# A nanobody against a bacterial OB-fold protein

The target, an OB-fold domain-containing protein from Bacteriovoracales: MNKLFLTTLIFILTSCGSSKTFLGQKQGSVYSSTILKRNPSDGAEVALKARIHKKLKNNYYLVQDQEGMILVRIPEKLFGLDTDYNYQTLFLLKGETDNESKHFYVEIEELEVIKP

The starting nanobody: QVQLVESGGGLVQAGDSLRLSCAASGRTSSIYAVAWFRQAPGKEREFVAAIRWSSGSTYYADSVRGRFTISKDNAKNTVNLRMNSLKSEDTAIYYCAASLDPVGPYSDFEIIADYWGQGTQVTVSS

Computed backbone of the complex, before any changes:
């Protein structure tokens, strides 16, 4: 984390299954799409609970939670070879916010299917 | 499915006005918003203006605000871009695009858009 414009931001977060927050910590907190888009940061470790709404070019995805949609990038390797997903599959998506490029998005580093 | 067809491009002189049209056909009730983008040679494609399909709310890039007007003709399912006080810097291929999904900020429209037109050339000579 070497982006100076992320100075001194403190994230206080609650998540299902993880509730750790720290200034500059790599611990992800579960955010809604609306909160992330309203307060875009660079290099923050975050988590989302969302469904894949649509696949875009270059491994970008538009994902949807209960509040809205947000852009993420999911490297293909994070999906297993035999993973079957549909538009109803709920994921826990963990990654790092990117606010340096043309688009605000979350670069996903880990994903898991949330079973009902 | 939605199809978009642009028209109205051409060669004009600086200070002139020009009107571009984007005719939408197919399942147009599914459209959330339509936007115009432009791309000059050697530059990245950039957002120009957008209009929400249902509400008619409009949005503009700073470089064109006050000179360009985006509007929608509900009867014809056509989105128009009226370009006044054209400058040489406005020379570009102009594309219309439609998103079926909510978009914001409008810089994200380019990556999210579901349908694109073929583009129409606008050349502004000094």
């Amino acid at each position: 984390m070497n982006k100076l414009f992320l100075t001194t931001l403190i994230f206080i977060l609650t998540s299902c299954g993880s509730s750790k927050t720290f200034l500059g910590q790599k611990q992800g907190s579960v955010y809604s799409s609306t909160i992330l888009k309203r307060n875009p940061s660079d290099g923050a470790e975050v988590a989302l609970k969302a469904r894949i709404h649509k696949k875009l070019k270059n491994n970008y995805y538009l994902v949807q939670d209960q509040e809205g949609m947000i852009l993420v990038r999911i490297p293909e390797k994070l999906f297993g070879l035999d993973t079957d997903y549909n538009y109803q599959t709920l994921f826990l998506l963990k990654g790092e916010t990117d606010n340096e490029s043309k688009h605000f998005y979350v670069e996903i580093e880990e994903l898991e299917v949330i079973k009902p | 499915q939605v199809q978009l067809v642009e028209s109205g491009g051409g060669l004009v002189q600086a200070g002139d006005s020009l009107r571009l049209s984007c005719a939408a056909s197919g399942r147009t009730s599914s459209i959330y918003a339509v936007a115009w983008f432009r791309q000059a040679p050697g530059k990245e494609r950039e957002f120009v203006a957008a209009i929400r399909w249902s509400s008619g709310s409009t949005y503009y890039a700073d470089s064109v605000r006050g000179r360009f007007t985006i509007s929608k003709d509900n009867a014809k399912n056509t989105v128009n871009l009226r370009m006044n006080s054209l400058k040489s810097e406005d020379t570009a291929i102009y594309y219309c695009a439609a998103s079926l999904d909510p978009v914001g900020p409008y810089s994200d429209f380019e990556i999210i858009a579901d349908y694109w037109g073929q583009g129409t050339q606008v050349t502004v000579s000094s």

The site lies on target strands carrying H53, K54, Y60, L62, M69 and L71, beside a loop carrying K102 and H103. The nanobody reaches it almost entirely through CDR3, setting isoleucines on the hydrophobic strand residues and acidic side chains against the lysines. Its framework residue R45 adds a backbone hydrogen bond to target K102.

Numbering runs sequentially along each chain, with no antibody scheme. Every structure and outcome here comes from a prediction model, and binding was never measured. Each variant is built on the working design, the best so far, and compared with it.

## The strand face and the base of CDR3

The first variant combines D101->P, S107->R and I111->L, and the modelled interface deteriorates sharply, leaving no reliable placement for the nanobody. In the starting design, D101 hydrogen-bonds to target H53, forms a salt bridge with K54 and rests on L62. The backbone of S107 bonds to target H103, and I111 lies against Y60, L71 and H103. Proline removes a paired charge, arginine adds positive charge near target K102, and leucine alters the packing shape. Any of these could be responsible.

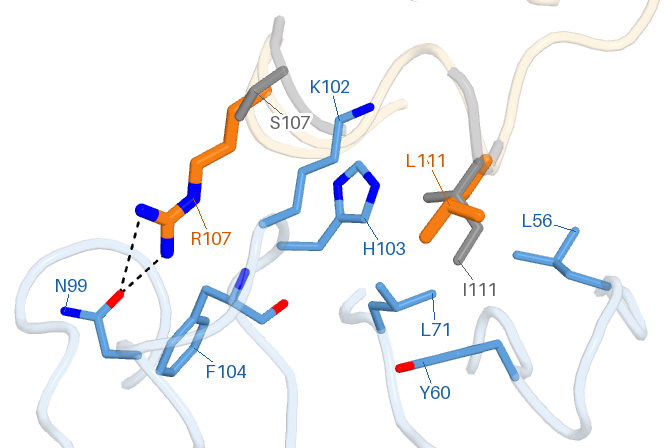
I111->L and S107->R near target Y60, L71, K102 and H103, with old side chains gray, new ones orange and target residues blue. Dashes in these pictures mark polar contacts in a single prediction; the description keeps to bonds found in a majority of the models.

I111->E alone is predicted to be very harmful. The model cannot settle on a complex, plausibly because a carboxylate is costly to bury where isoleucine covers target Y60 and L71.

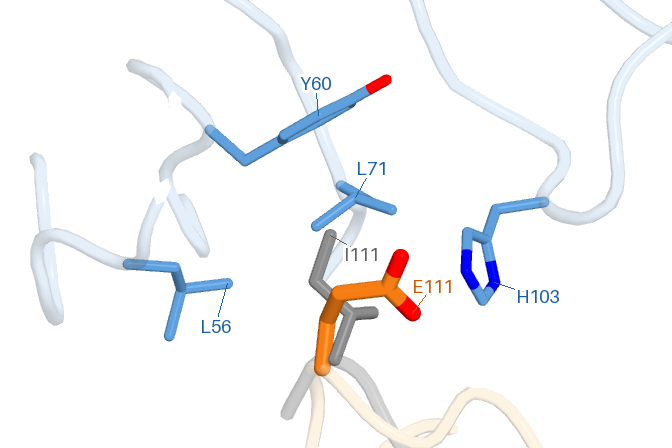
I111->E, laid onto the earlier pose, with target L56, Y60, L71 and H103.

I111->V gives a poorer predicted binder, though the drop is less severe. Valine keeps the hydrophobic, branched character but is one carbon shorter, and the docking again becomes uncertain. Isoleucine's full reach probably matters for meeting target Y60, L71 and H103.

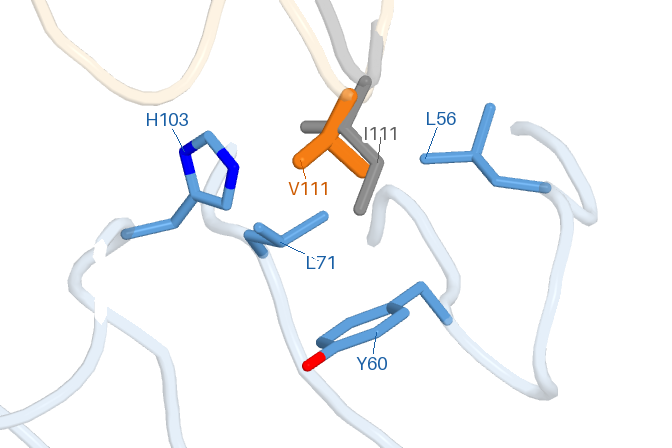
I111->V beside target L56, Y60, L71 and H103.

With I112->K, the nanobody is much less likely to bind, by the model. I112 packs against target L62 while its backbone hydrogen-bonds to K54. No dependable geometry emerges for the lysine, which would put a positive charge on a nonpolar surface and close to the target's own lysine.

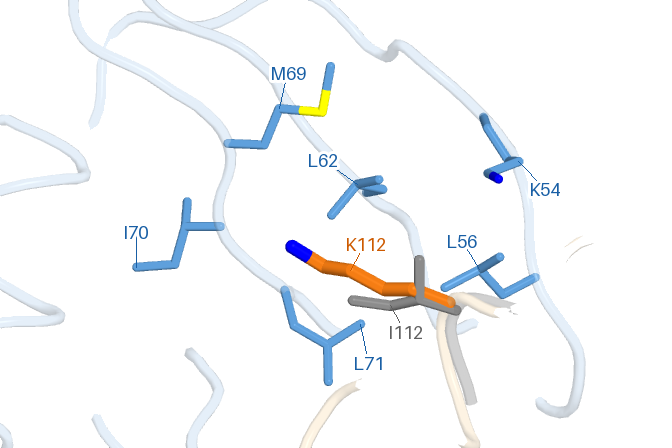
I112->K, laid onto the earlier pose, near target K54, L56, L62 and L71.

D114->Q makes the modelled interface far worse. The aspartate forms a salt bridge with target K54, and without it the model finds no convincing arrangement. Glutamine can still hydrogen-bond but is neutral and longer, which suggests that a well-placed negative charge is what counts.

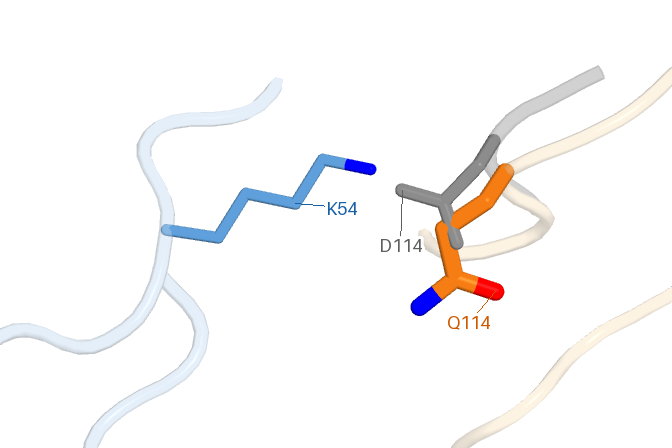
D114->Q next to target K54.

I112->S is also predicted to be very harmful, with the binding mode unresolved. Serine could in principle keep the backbone bond to target K54, but offers little to cover L62. Taken with the lysine result, this points to a need for nonpolar bulk at 112. The starting sequence remains the working design.

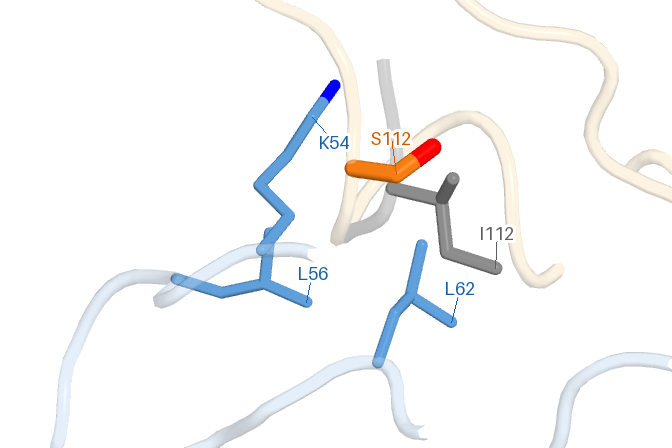
I112->S with target K54, L56 and L62.

## Around the hydrophobic contacts of CDR3

F109->L yields a better predicted binder and becomes the working design. Neither phenylalanine nor leucine touches the target consistently, so the effect appears indirect. Elsewhere in CDR3, the backbone of G104 gains a hydrogen bond to target K37, E110 gains one to H103, and I111 now reaches L56. The smaller side chain may let the loop settle differently against the site.

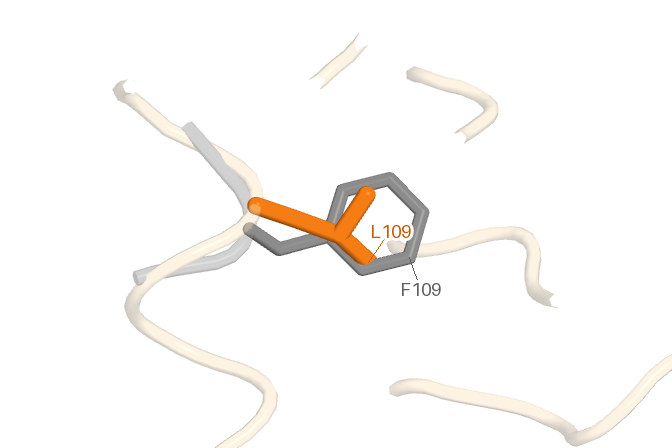
F109->L, with no target residue close enough to be drawn.

Adding V103->E causes the modelled interface to deteriorate badly, and the nanobody loses any well-defined position. The valine has no persistent contact with the target, so lost contacts do not explain the result. In this version of the loop, glutamate may disturb the conformation or find no comfortable place for its charge.

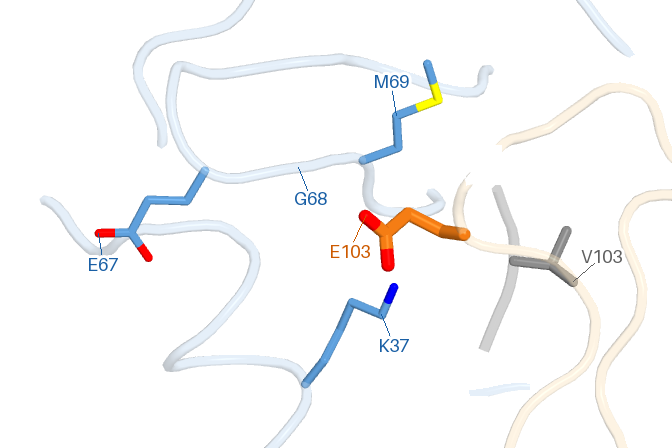
V103->E, laid onto the earlier pose, near target K37, E67, G68 and M69.

Together, D101->M, I111->V and I112->L give a far poorer predicted binder, with no trustworthy docking. Methionine cannot reproduce the aspartate's salt bridge to target K54. The other changes reshape the side chains lying on target L56, L62, L71 and H103. Valine at 111 was already unfavorable alone, but the blame here cannot be divided.

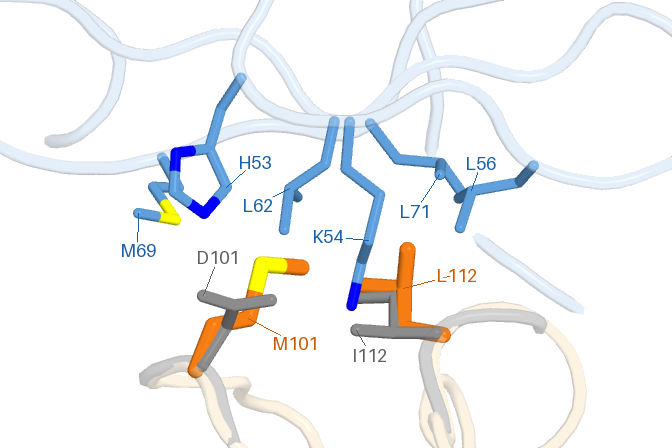
D101->M and I112->L, laid onto the earlier pose, near target H53, K54, L62 and L71.

I111->Y leaves the nanobody much less likely to bind, by the model, which can no longer place it firmly. A rigid aromatic ring may not fit where isoleucine meets target L56, L71 and H103. Since charged, smaller and larger replacements all fare worse, this spot seems to select for shape as well as hydrophobicity.

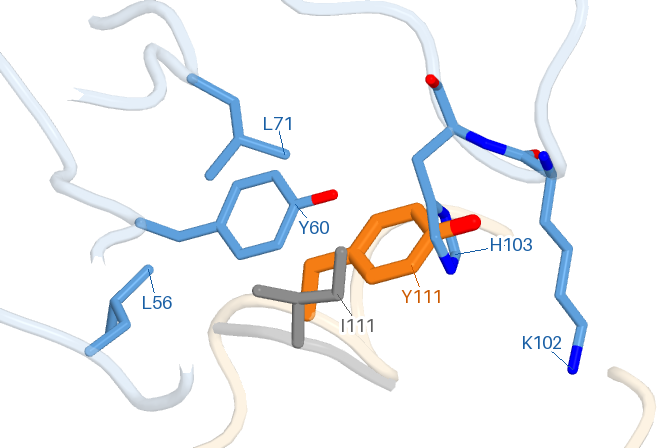
I111->Y, laid onto the earlier pose, among target L56, Y60, L71 and H103.

## The target loop from K102 to F104

With D108->N, the modelled interface improves, and the change joins F109->L in the working design. The aspartate hydrogen-bonds to target H103, whereas asparagine packs against L71 and H103 and bonds to the backbone of F104. A neutral amide of the same size can donate as well as accept hydrogen bonds, and probably sits more easily beside a leucine.

The rest of CDR3 adjusts too. P105 now contacts target F104, and S107 bonds to the backbone of K102. These gains come at the price of the binder's G104 bond to K37, I111 contact with L56 and I112 backbone bond to K54.

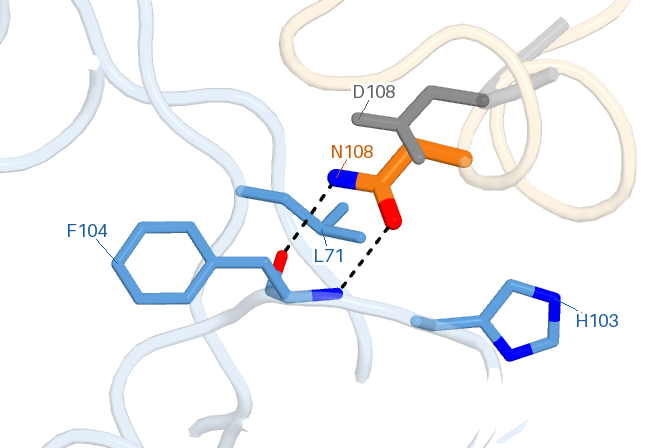
D108->N with target L71, H103 and F104.

S107->Y is predicted to be harmful and is not kept. Serine bonds to the backbone of target K102 and, through its own backbone, to H103. Tyrosine instead bonds to target N99 and lies against H103 and F104, while the binder's N108 gives up its packing on L71 and H103 for F104. The ring finds contacts of its own, but they apparently do not repay the lost hydrogen bonds and the disturbance to its neighbor.

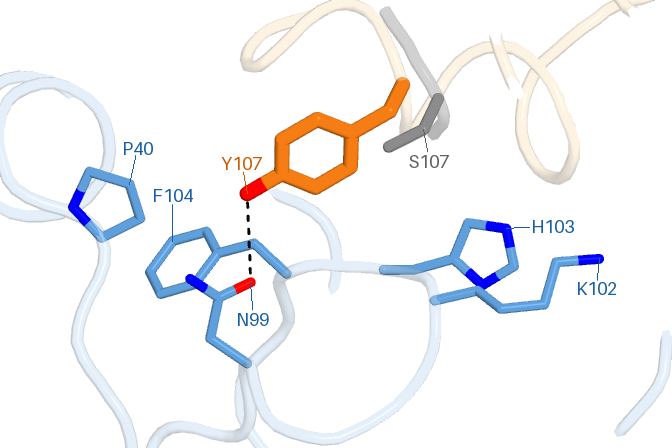
S107->Y near target N99, K102, H103 and F104.

## The middle of CDR3 and its neighbors

The combination P102->D, V103->E and P105->I is predicted to be helpful, and all three changes enter the working design. At 102, aspartate only grazes the target M69 that proline packed against, and the binder's D101 picks up that contact. E103, in place of an unengaged valine, lies along target L62, M69 and I70. It also hydrogen-bonds to K37 through its own backbone, and to the backbone of L71. I105 keeps the proline's contact with target F104 and adds K37, while N108 loses its packing against H103.

The same glutamate was very unfavorable earlier, when the binder still had both prolines and D108. Removing the prolines may free the backbone to bring E103 onto the strands, but no variant isolates that effect, so the credit belongs to the set.

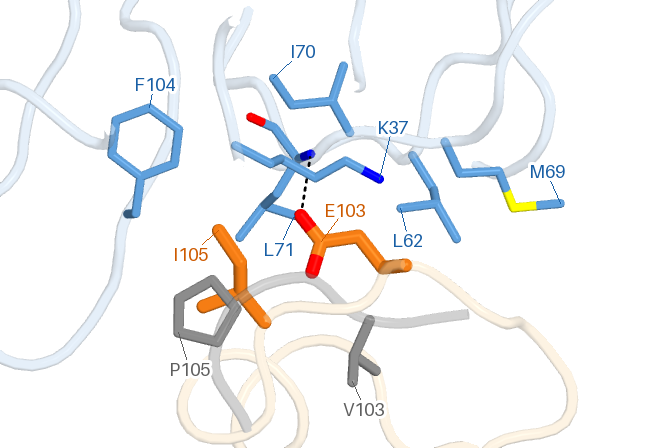
V103->E and P105->I against target K37, L62, M69, I70, L71 and F104.

N108->F produces a much poorer predicted binder, for which no clear complex is modelled. Asparagine touches target L71 and bonds to the backbone of F104. Phenylalanine's side chain cannot form that bond, and its bulk may crowd the interface.

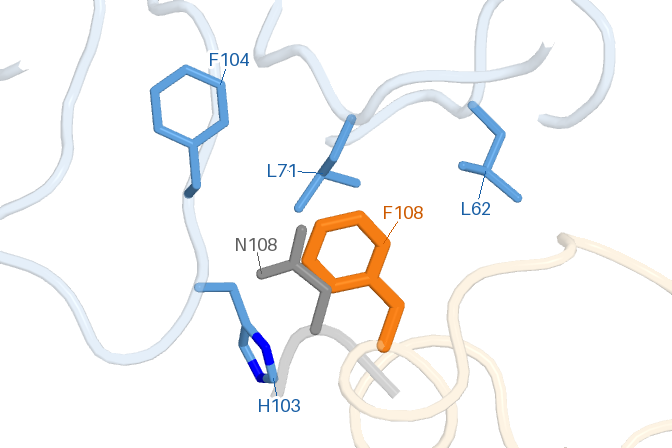
N108->F beside target L62, L71, H103 and F104.

When I105->V, S107->T and E110->W are made together, the modelled interface deteriorates steeply and the placement is unreliable. Valine shortens the side chain touching target K37 and F104, and threonine adds a branch to the residue bonded to the K102 backbone. Tryptophan removes the carboxylate that pairs with target K102 and bonds to H103. That looks the most drastic chemically, but it is not tested alone.

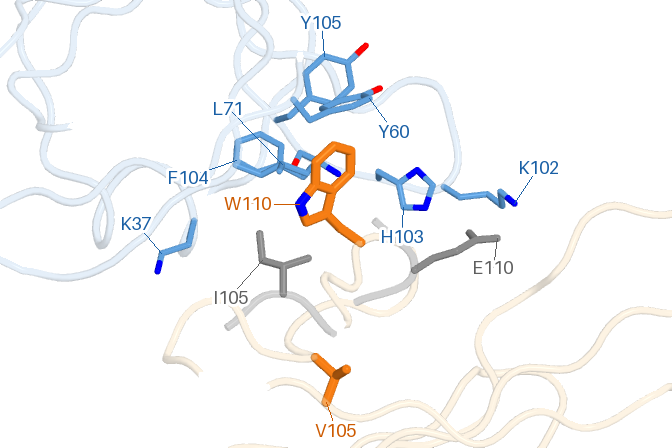
E110->W and I105->V, laid onto the earlier pose, near target K37, K102, H103 and F104.

N108->M is predicted to be very harmful, again without a credible docked structure. Methionine is flexible and might suit target L71, yet it is longer than asparagine and lacks the amide. As with phenylalanine, nonpolar bulk seems a poor exchange for the bond to the F104 backbone.

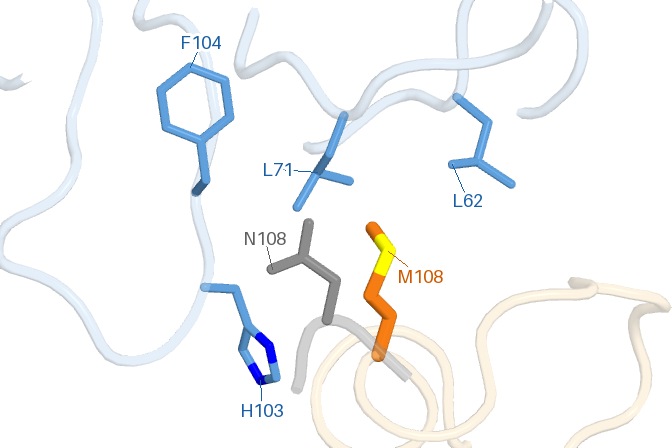
N108->M beside target L62, L71, H103 and F104.

## What the site asks of a binder

The best design carries P102->D, V103->E, P105->I, D108->N and F109->L: QVQLVESGGGLVQAGDSLRLSCAASGRTSSIYAVAWFRQAPGKEREFVAAIRWSSGSTYYADSVRGRFTISKDNAKNTVNLRMNSLKSEDTAIYYCAASLDDEGIYSNLEIIADYWGQGTQVTVSS

It is a far better predicted binder than the starting nanobody, and its interface is modelled with confidence.

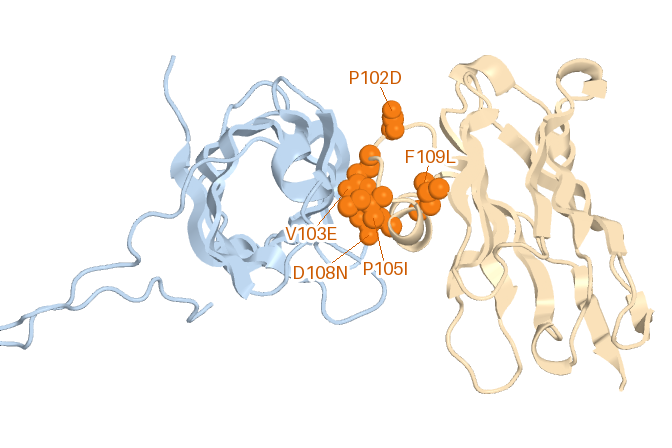
The whole final complex, with the target pale blue, the binder pale orange and side chains that differ from the start as orange spheres.

The predictions favor a fitted hydrophobic center, with the binder's I111 on target Y60, L71 and H103, and I112 on L62 and L71. Around it they favor acids facing the target's lysines: D101 and D114 at K54, and E110 and framework E44 at K102. Of these acids, only D114 is tested alone.

Along the target's K102 to F104 loop, the model prefers compact polar side chains that bond to the backbone, serine at binder position 107 and asparagine at 108. It also prefers leucine to phenylalanine at 109, away from the target. E103 extends the contact along the strands, but is favored only in the design that also has D102, I105 and N108.

The changes to avoid, by these predictions, are charge or altered size at 111, polar side chains at 112, loss of the acid at 114, and bulky residues at 107 or 108.